Nanobody design against the bacterial protein YtxJ

The target was the bacterial bacillithiol system redox-active protein YtxJ: MNPIDLTERNLPENCYLFKHSTACPVSHGAAEEVKKGSFNLPLYWVNVIQQRDLSNWVAEKYQVKHESPQLILIKENKPVQVWNHREIYLENFTV

The starting design was this nanobody: QVQLQESGGGLVQPGGSLRLSCAASGTDFSKHMMGWYRQAPGKERELVASINFADRTEYAESVEGRFTISRDNVKNTLYLQMNSLKPEDTAMYYCRDLVTDSWGQGTQVTVSS

This is the structural model for those sequences.
């Protein structure tokens, strides 16, 4: 499944949202792990540096403390699971 | 397979207390968002309480201050402490793992004089 770049303040009720940065080795590692995943829901990406307003909107909308890198599983418009930093590895987010 | 098994329901007088348990197997739900739902006869199932990945809790307005959701990650068990029970709390209570979208079979709570 190809990632979808987040371009506006709108996310489906059921999706994954990945916050990433090009300036951090931990974020590069997390991005590589996410790319290996098979997701049964749409996977959205937001760059926390280049798209700061959208990244902040995500944190405000879902009431999830902003972290980078961060992967959020959203179901029924709720953040049902969150992985931060080095928690983002394939075995940890595939169920 | 993820399995959720509720227990602790029963008949109780108004003002009484019950503690529901939901034992989970087949997954470690310590970082999952979990919820208790209830369904009274002729009504739609409604969320009663939830606990998120960081142990932050939320409650339906009708039960806030009277019910407490918690979990024991060693026993892989979710709890609902119900105090000051009212006849309108009568319902089948279900636990749900919102990450796996798994439901238990339900446990009946009946509040009657």
């Amino acid at each position: 499944m190809n990632p979808i770049d987040l371009t506006e303040r709108n996310l489906p009720e059921n999706c994954y949202l990945f916050k990433h940065s090009t300036a951090c080795p931990v974020s590069h590692g997390a991005a590589e792990e996410v790319k290996k995943g098979s997701f049964n829901l749409p996977l959205y990406w937001v760059n926390v540096i280049q798209q700061r307003d959208l990244s902040n909107w995500v944190a405000e909308k879902y009431q999830v403390k902003h972290e980078s890198p961060q992967l959020i599983l959203i179901k029924e418009n709720k953040p049902v699971q969150v992985w931060n930093h080095r928690e983002i590895y394939l075995e940890n987010f595939t169920v | 397979q993820v399995q959720l098994q509720e227990s602790g329901g029963g008949l109780v007088q108004p003002g009484g207390s019950l503690r529901l348990s939901c034992a989970a197997s087949g997954t470690d739900f310590s970082k999952h968002m979990m919820g208790w739902y209830r369904q009274a006869p002729g009504k739609e199932r409604e969320l009663v309480a939830s606990i998120n990945f960081a142990d932050r809790t939320e409650y339906a307005e009708s039960v806030e201050g009277r019910f407490t959701i918690s979990r024991d990650n060693v026993k892989n068990t979710l709890y609902l402490q119900m105090n000051s029970l009212k006849p309108e709390d009568t319902a089948m209570y279900y636990c749900r793992d919102l990450v796996t979208d798994s439901w238990g079979q339900g446990t009946q709570v009946t509040v009657s004089s």

All structures and binding outcomes here were predicted by computation, and none was measured. Numbering runs sequentially along each chain, without an antibody scheme.

The nanobody sat against a target strand. In CDR1, Met33 made a backbone-to-backbone hydrogen bond with target Val80 and rested against Lys78 and Val80, while Lys31 formed a salt bridge with target Glu87. In CDR2, Phe53 touched target Val64 and Val82. In CDR3, Arg96 paired with target Glu76, Leu98 leaned on Val80, and Val99 lay against Val80 and Gln81, with a backbone hydrogen bond to Lys75.

1. Introducing M33A gave a decline in predicted binding. Alanine lacks the reach that had let Met33 cover target Lys78 and Val80, which may have mattered in this setting. The variant could not be placed confidently, so its contacts were unknown.

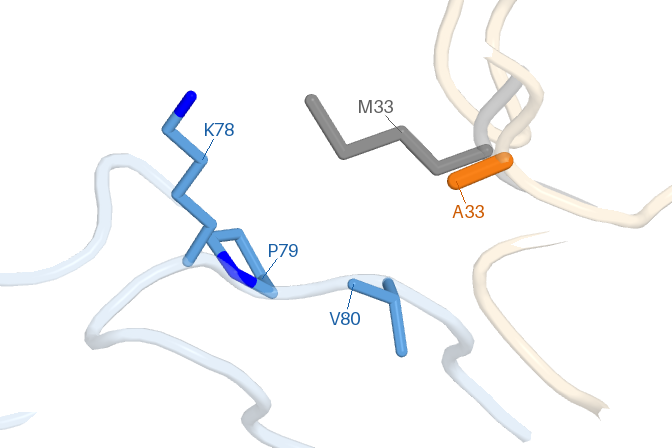
M33A near target Lys78, Pro79 and Val80, with the old side chain gray, the new one orange and target residues blue. The close-ups each come from a single predicted structure, whose polar contacts are dashed; only those that persist from model to model count as bonds in the text.

2. The predicted effect of M33V with R96G was detrimental. Valine shortened the side chain facing target Lys78 and Val80, and glycine removed the charge that had paired with Glu76. No reliable pose emerged, and neither swap could be blamed individually.

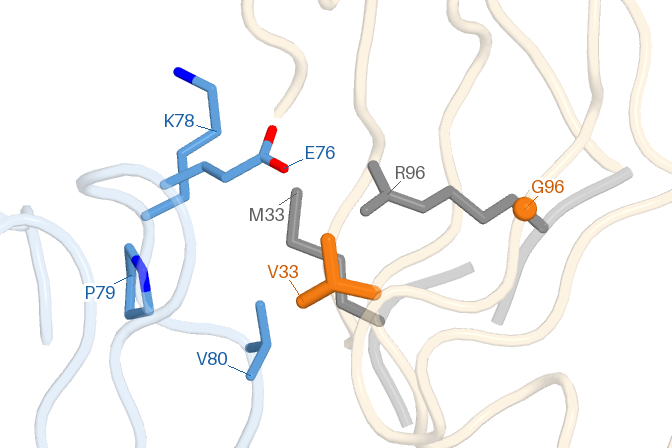
M33V and R96G near target Glu76, Lys78 and Val80.

3. F53L left the binder less potent in the predictions than the working design. The ring had lain against target Val64 and Val82, and the smaller leucine perhaps covered these hydrophobic residues less well, although its placement was uncertain.

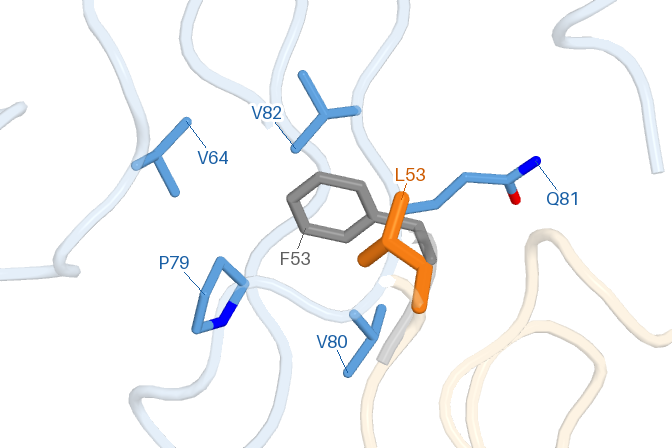
F53L near target Val64 and Val82.

4. Introducing L98F and D101Y together lowered predicted binding. Leu98 had contacted target Val80, while Asp101 had only grazed Lys75. Two bulky rings may have been hard to accommodate in CDR3, but there was no dependable pose to check this against.

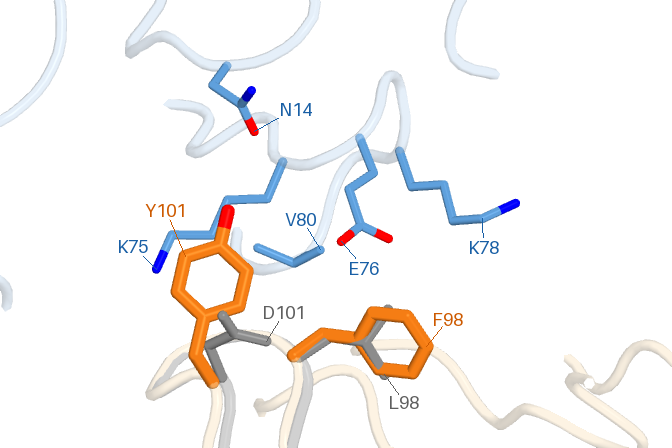
L98F and D101Y near target Lys75, Glu76, Lys78 and Val80.

5. The computed effect of N52F was favorable. Asn52 in CDR2 had made no lasting contact, whereas phenylalanine lay along target Pro79, Val80, Gln81 and Val82, and binder Met33 also picked up Pro79. A broad nonpolar ring probably suited this largely hydrophobic stretch. This variant became the working design.

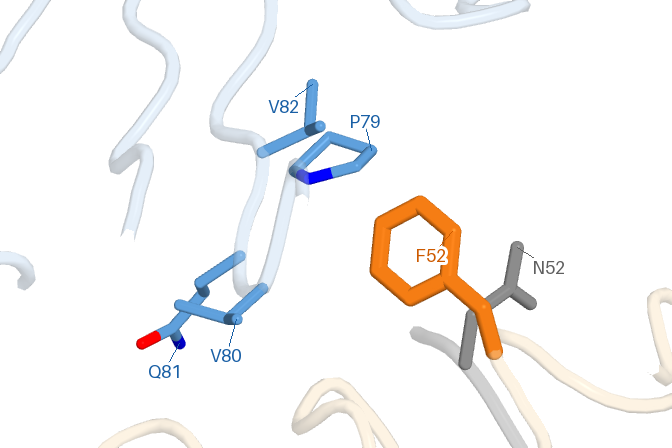
N52F near target Pro79, Val80, Gln81 and Val82.

6. L98M left the binder about equally potent in the predictions. Methionine kept leucine's contact with target Val80 and also reached Lys78, but a salt bridge between binder Glu58 and that lysine disappeared. Gain and loss may have cancelled, and the working design kept Leu98.

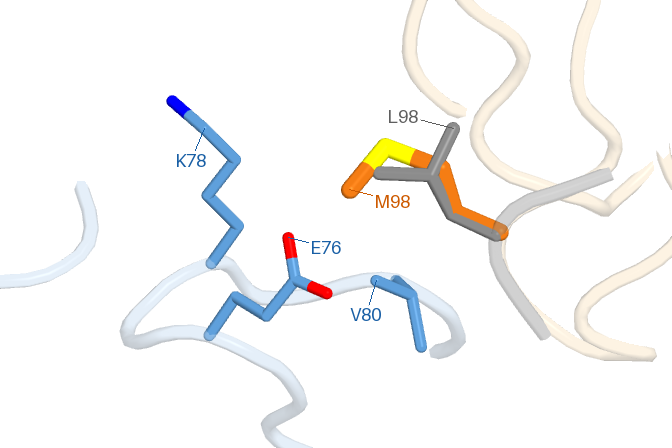
L98M near target Glu76, Lys78 and Val80.

7. Introducing F52L with R56W brought a steep decline in predicted binding. The pair removed both the ring lying along target Pro79 to Val82 and a CDR2 arginine that had touched Gln63 and hydrogen-bonded to its backbone. Either loss could have been responsible, and the complex could not be modelled with confidence.

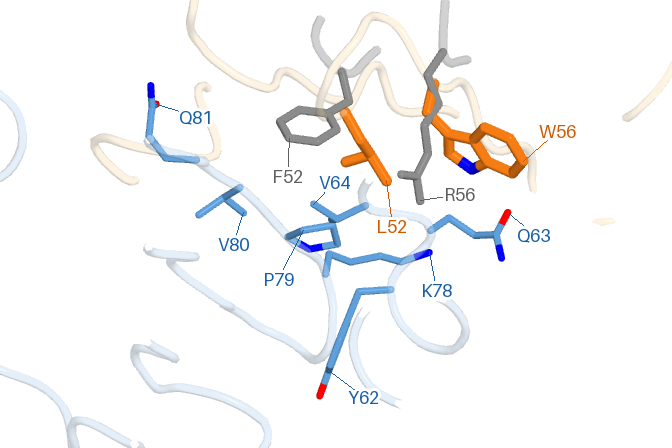
F52L and R56W near target Gln63, Pro79, Val80 and Gln81.

8. The predicted effect of M33A with D101E was favorable. Ala33 gave up target Lys78 and Pro79 but kept its contact and backbone bond with Val80, and binder Phe52 now reached Lys78. Where Asp101 had lacked a steady partner, the longer glutamate lay against target Lys75 and formed a salt bridge, despite the like charge of nearby Glu76. Binder Arg56 also moved its hydrogen bond from the backbone of Gln63 to the side chain.

M33A alone had lowered predicted binding in the starting design, so Phe52 may have made the methionine dispensable, or Glu101 may have outweighed its loss. Both swaps were carried forward.

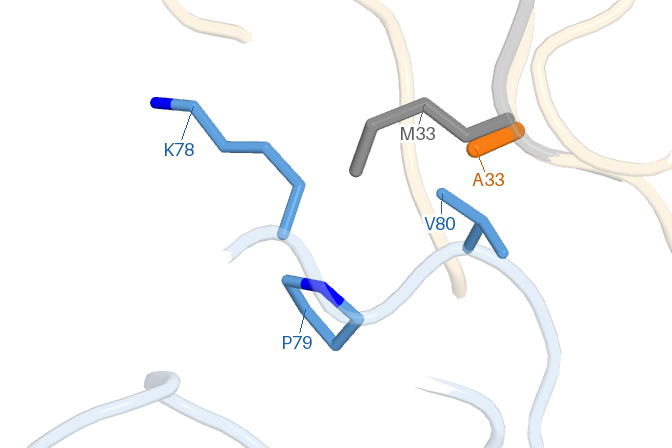
M33A near target Lys78, Pro79 and Val80.

9. R56F made the binder far less potent in the predictions. Arginine had hydrogen-bonded to the backbone of target Tyr62 and to Gln63, which it also rested against. Phenylalanine cannot donate such bonds and merely brushed Gln63, suggesting that this edge of the site needed a long polar partner.

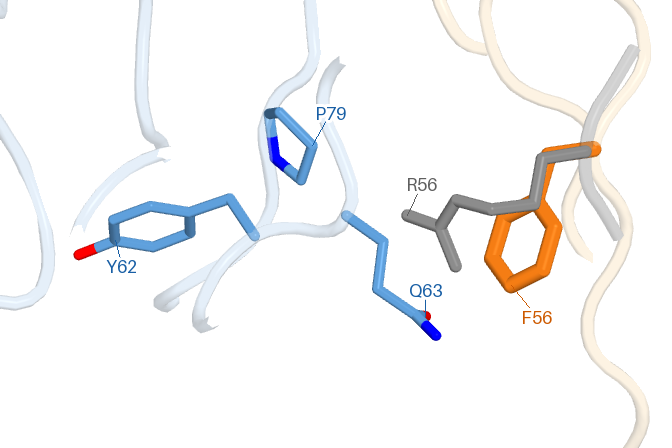
R56F near target Tyr62, Gln63 and Pro79.

10. Introducing L98M, now alongside Ala33 and Glu101, improved predicted binding. As before, methionine added target Lys78 to the Val80 contact, and binder Glu58 lost its salt bridge. The same trade had been neutral earlier, so the contacts alone did not explain the difference, though trimming Met33 may have left more room beside Lys78. Met98 joined the working design.

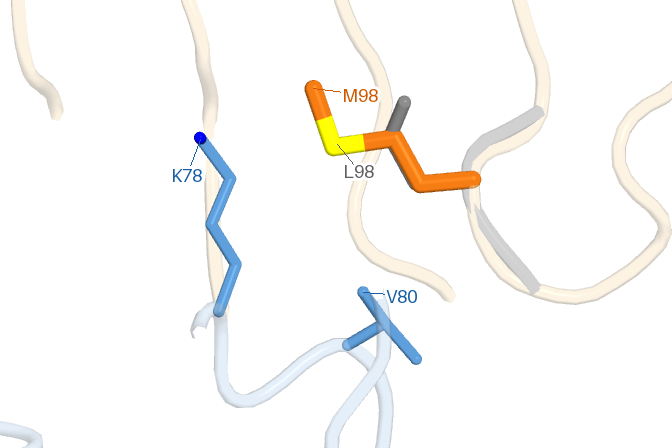
L98M near target Lys78 and Val80.

11. The computed effect of H32R was detrimental. Both histidine and arginine at this CDR1 position only skimmed target Val80 and Gln81, and binder Glu58 even regained its salt bridge with Lys78. The contacts offered no explanation, and His32 stayed.

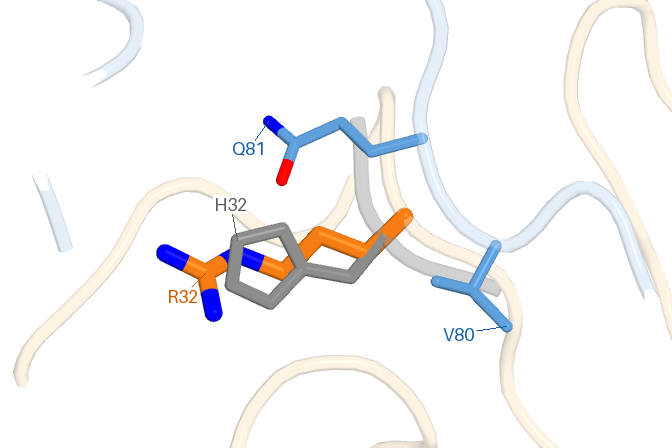
H32R near target Val80 and Gln81.

12. R96M rendered the binder less potent in the predictions. Uncharged methionine lost the salt bridge with target Glu76 and found no other stable contact. Binder Arg56 also lost its hydrogen bond to Gln63, and Glu101 no longer lay against Lys75, so the charge pair may have steadied the wider interface.

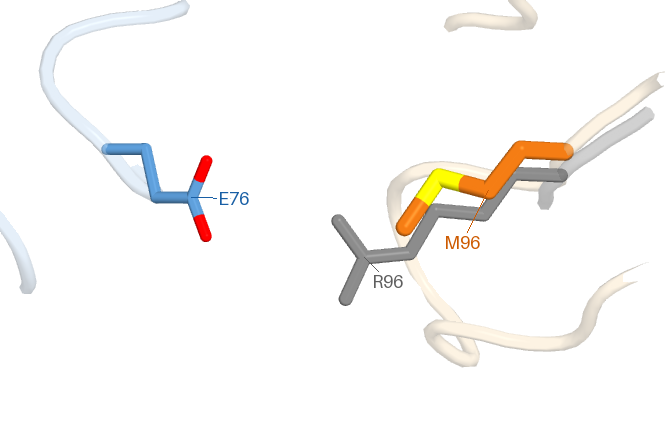
R96M near target Glu76.

13. Introducing F52V with E101G caused a large drop in predicted binding. Valine still touched target Lys78 and Pro79, as the ring had, but glycine lost both the packing and the salt bridge with Lys75. New contacts from binder Tyr37 to Glu76, and from Phe53 to Val64 and Pro79, did not compensate. The Lys75 loss was the more visible, but the smaller valine could also have contributed.

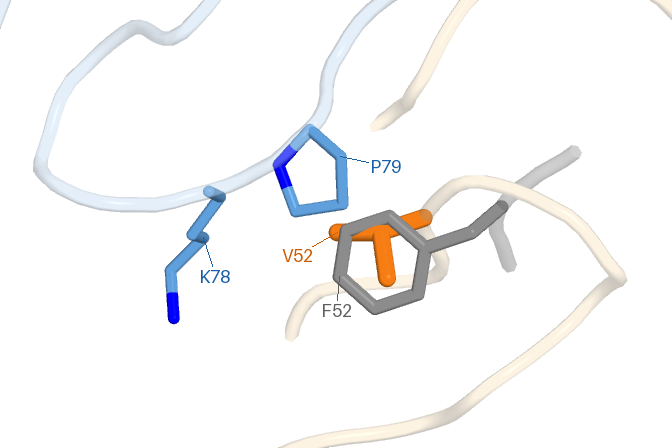
F52V near target Lys78 and Pro79.

14. The predicted effect of A33L was strongly detrimental. Leucine kept alanine's contact and backbone bond with target Val80 and added Lys78. However, binder Phe52 shifted off Lys78 toward Val80, Gln81 and Val82, and Arg56 lost its hydrogen bond to Gln63. With Phe52 and Met98 both beside Lys78, another large side chain probably crowded the spot.

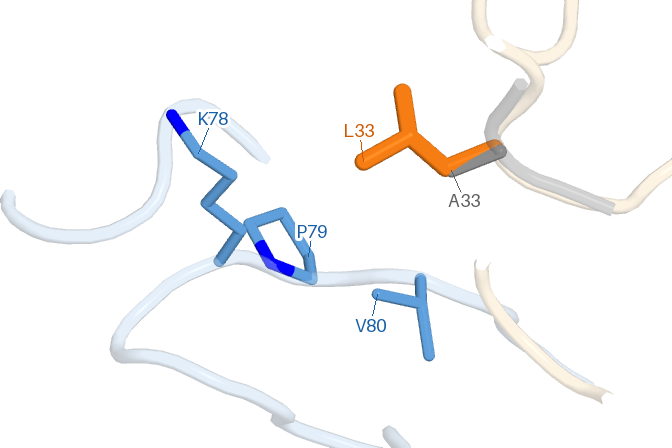
A33L near target Lys78, Pro79 and Val80.

15. E101D made the binder much less potent in the predictions. Aspartate kept the salt bridge with target Lys75 but no longer lay against the lysine, and binder Phe53 gained a contact with Val64. Charge alone was apparently not enough, and glutamate's extra methylene seemed to provide the needed reach.

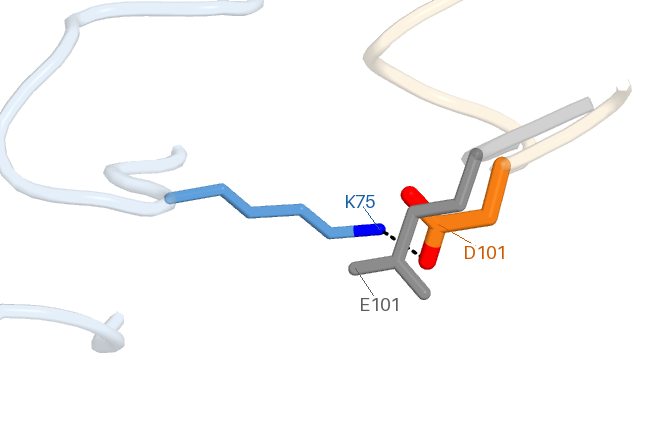
E101D near target Lys75.

16. Introducing F52K with F53Q produced a sharp decline in predicted binding. The rings that had covered target Lys78, Pro79 and Val82 became polar side chains, and the new lysine may have been repelled by Lys78. No trustworthy pose was obtained, and the two effects could not be separated.

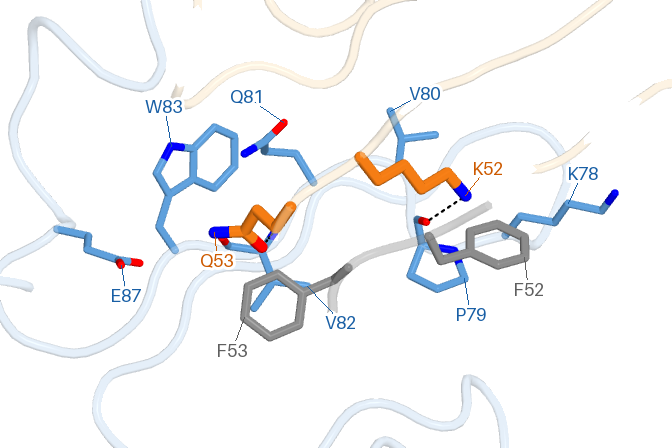
F52K and F53Q near target Lys78, Pro79 and Val82.

The best design overall carried M33A, N52F, L98M and D101E: QVQLQESGGGLVQPGGSLRLSCAASGTDFSKHAMGWYRQAPGKERELVASIFFADRTEYAESVEGRFTISRDNVKNTLYLQMNSLKPEDTAMYYCRDMVTESWGQGTQVTVSS

Its predicted binding was far better than that of the starting design, and its modelled interface was moderately confident.

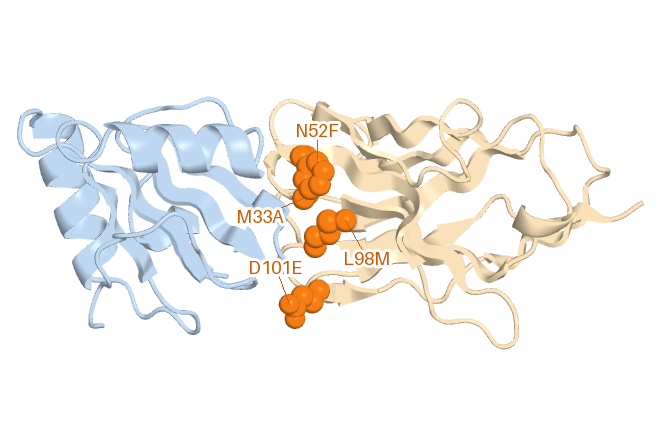
The whole final complex, with the target pale blue, the binder pale orange and side chains that differ from the start as orange spheres.

The predictions favored nonpolar cover over the target strand from Lys78 to Val82, supplied by aromatic rings at binder positions 52 and 53, a flexible methionine at 98, and Val99, which was never varied. Position 33 held the backbone bond to target Val80 and did better as alanine than as leucine once Phe52 and Met98 were present, although the starting design had preferred methionine to alanine.

Around that core, the predictions favored long charged side chains on the binder: Arg56 to hydrogen-bond with target Tyr62 and Gln63, Arg96 to pair with Glu76, and Glu101 to both touch and pair with Lys75. They argued against shrinking the rings or making them polar, replacing either arginine with a hydrophobic residue, shortening Glu101, putting arginine at 32, or crowding the space beside target Lys78.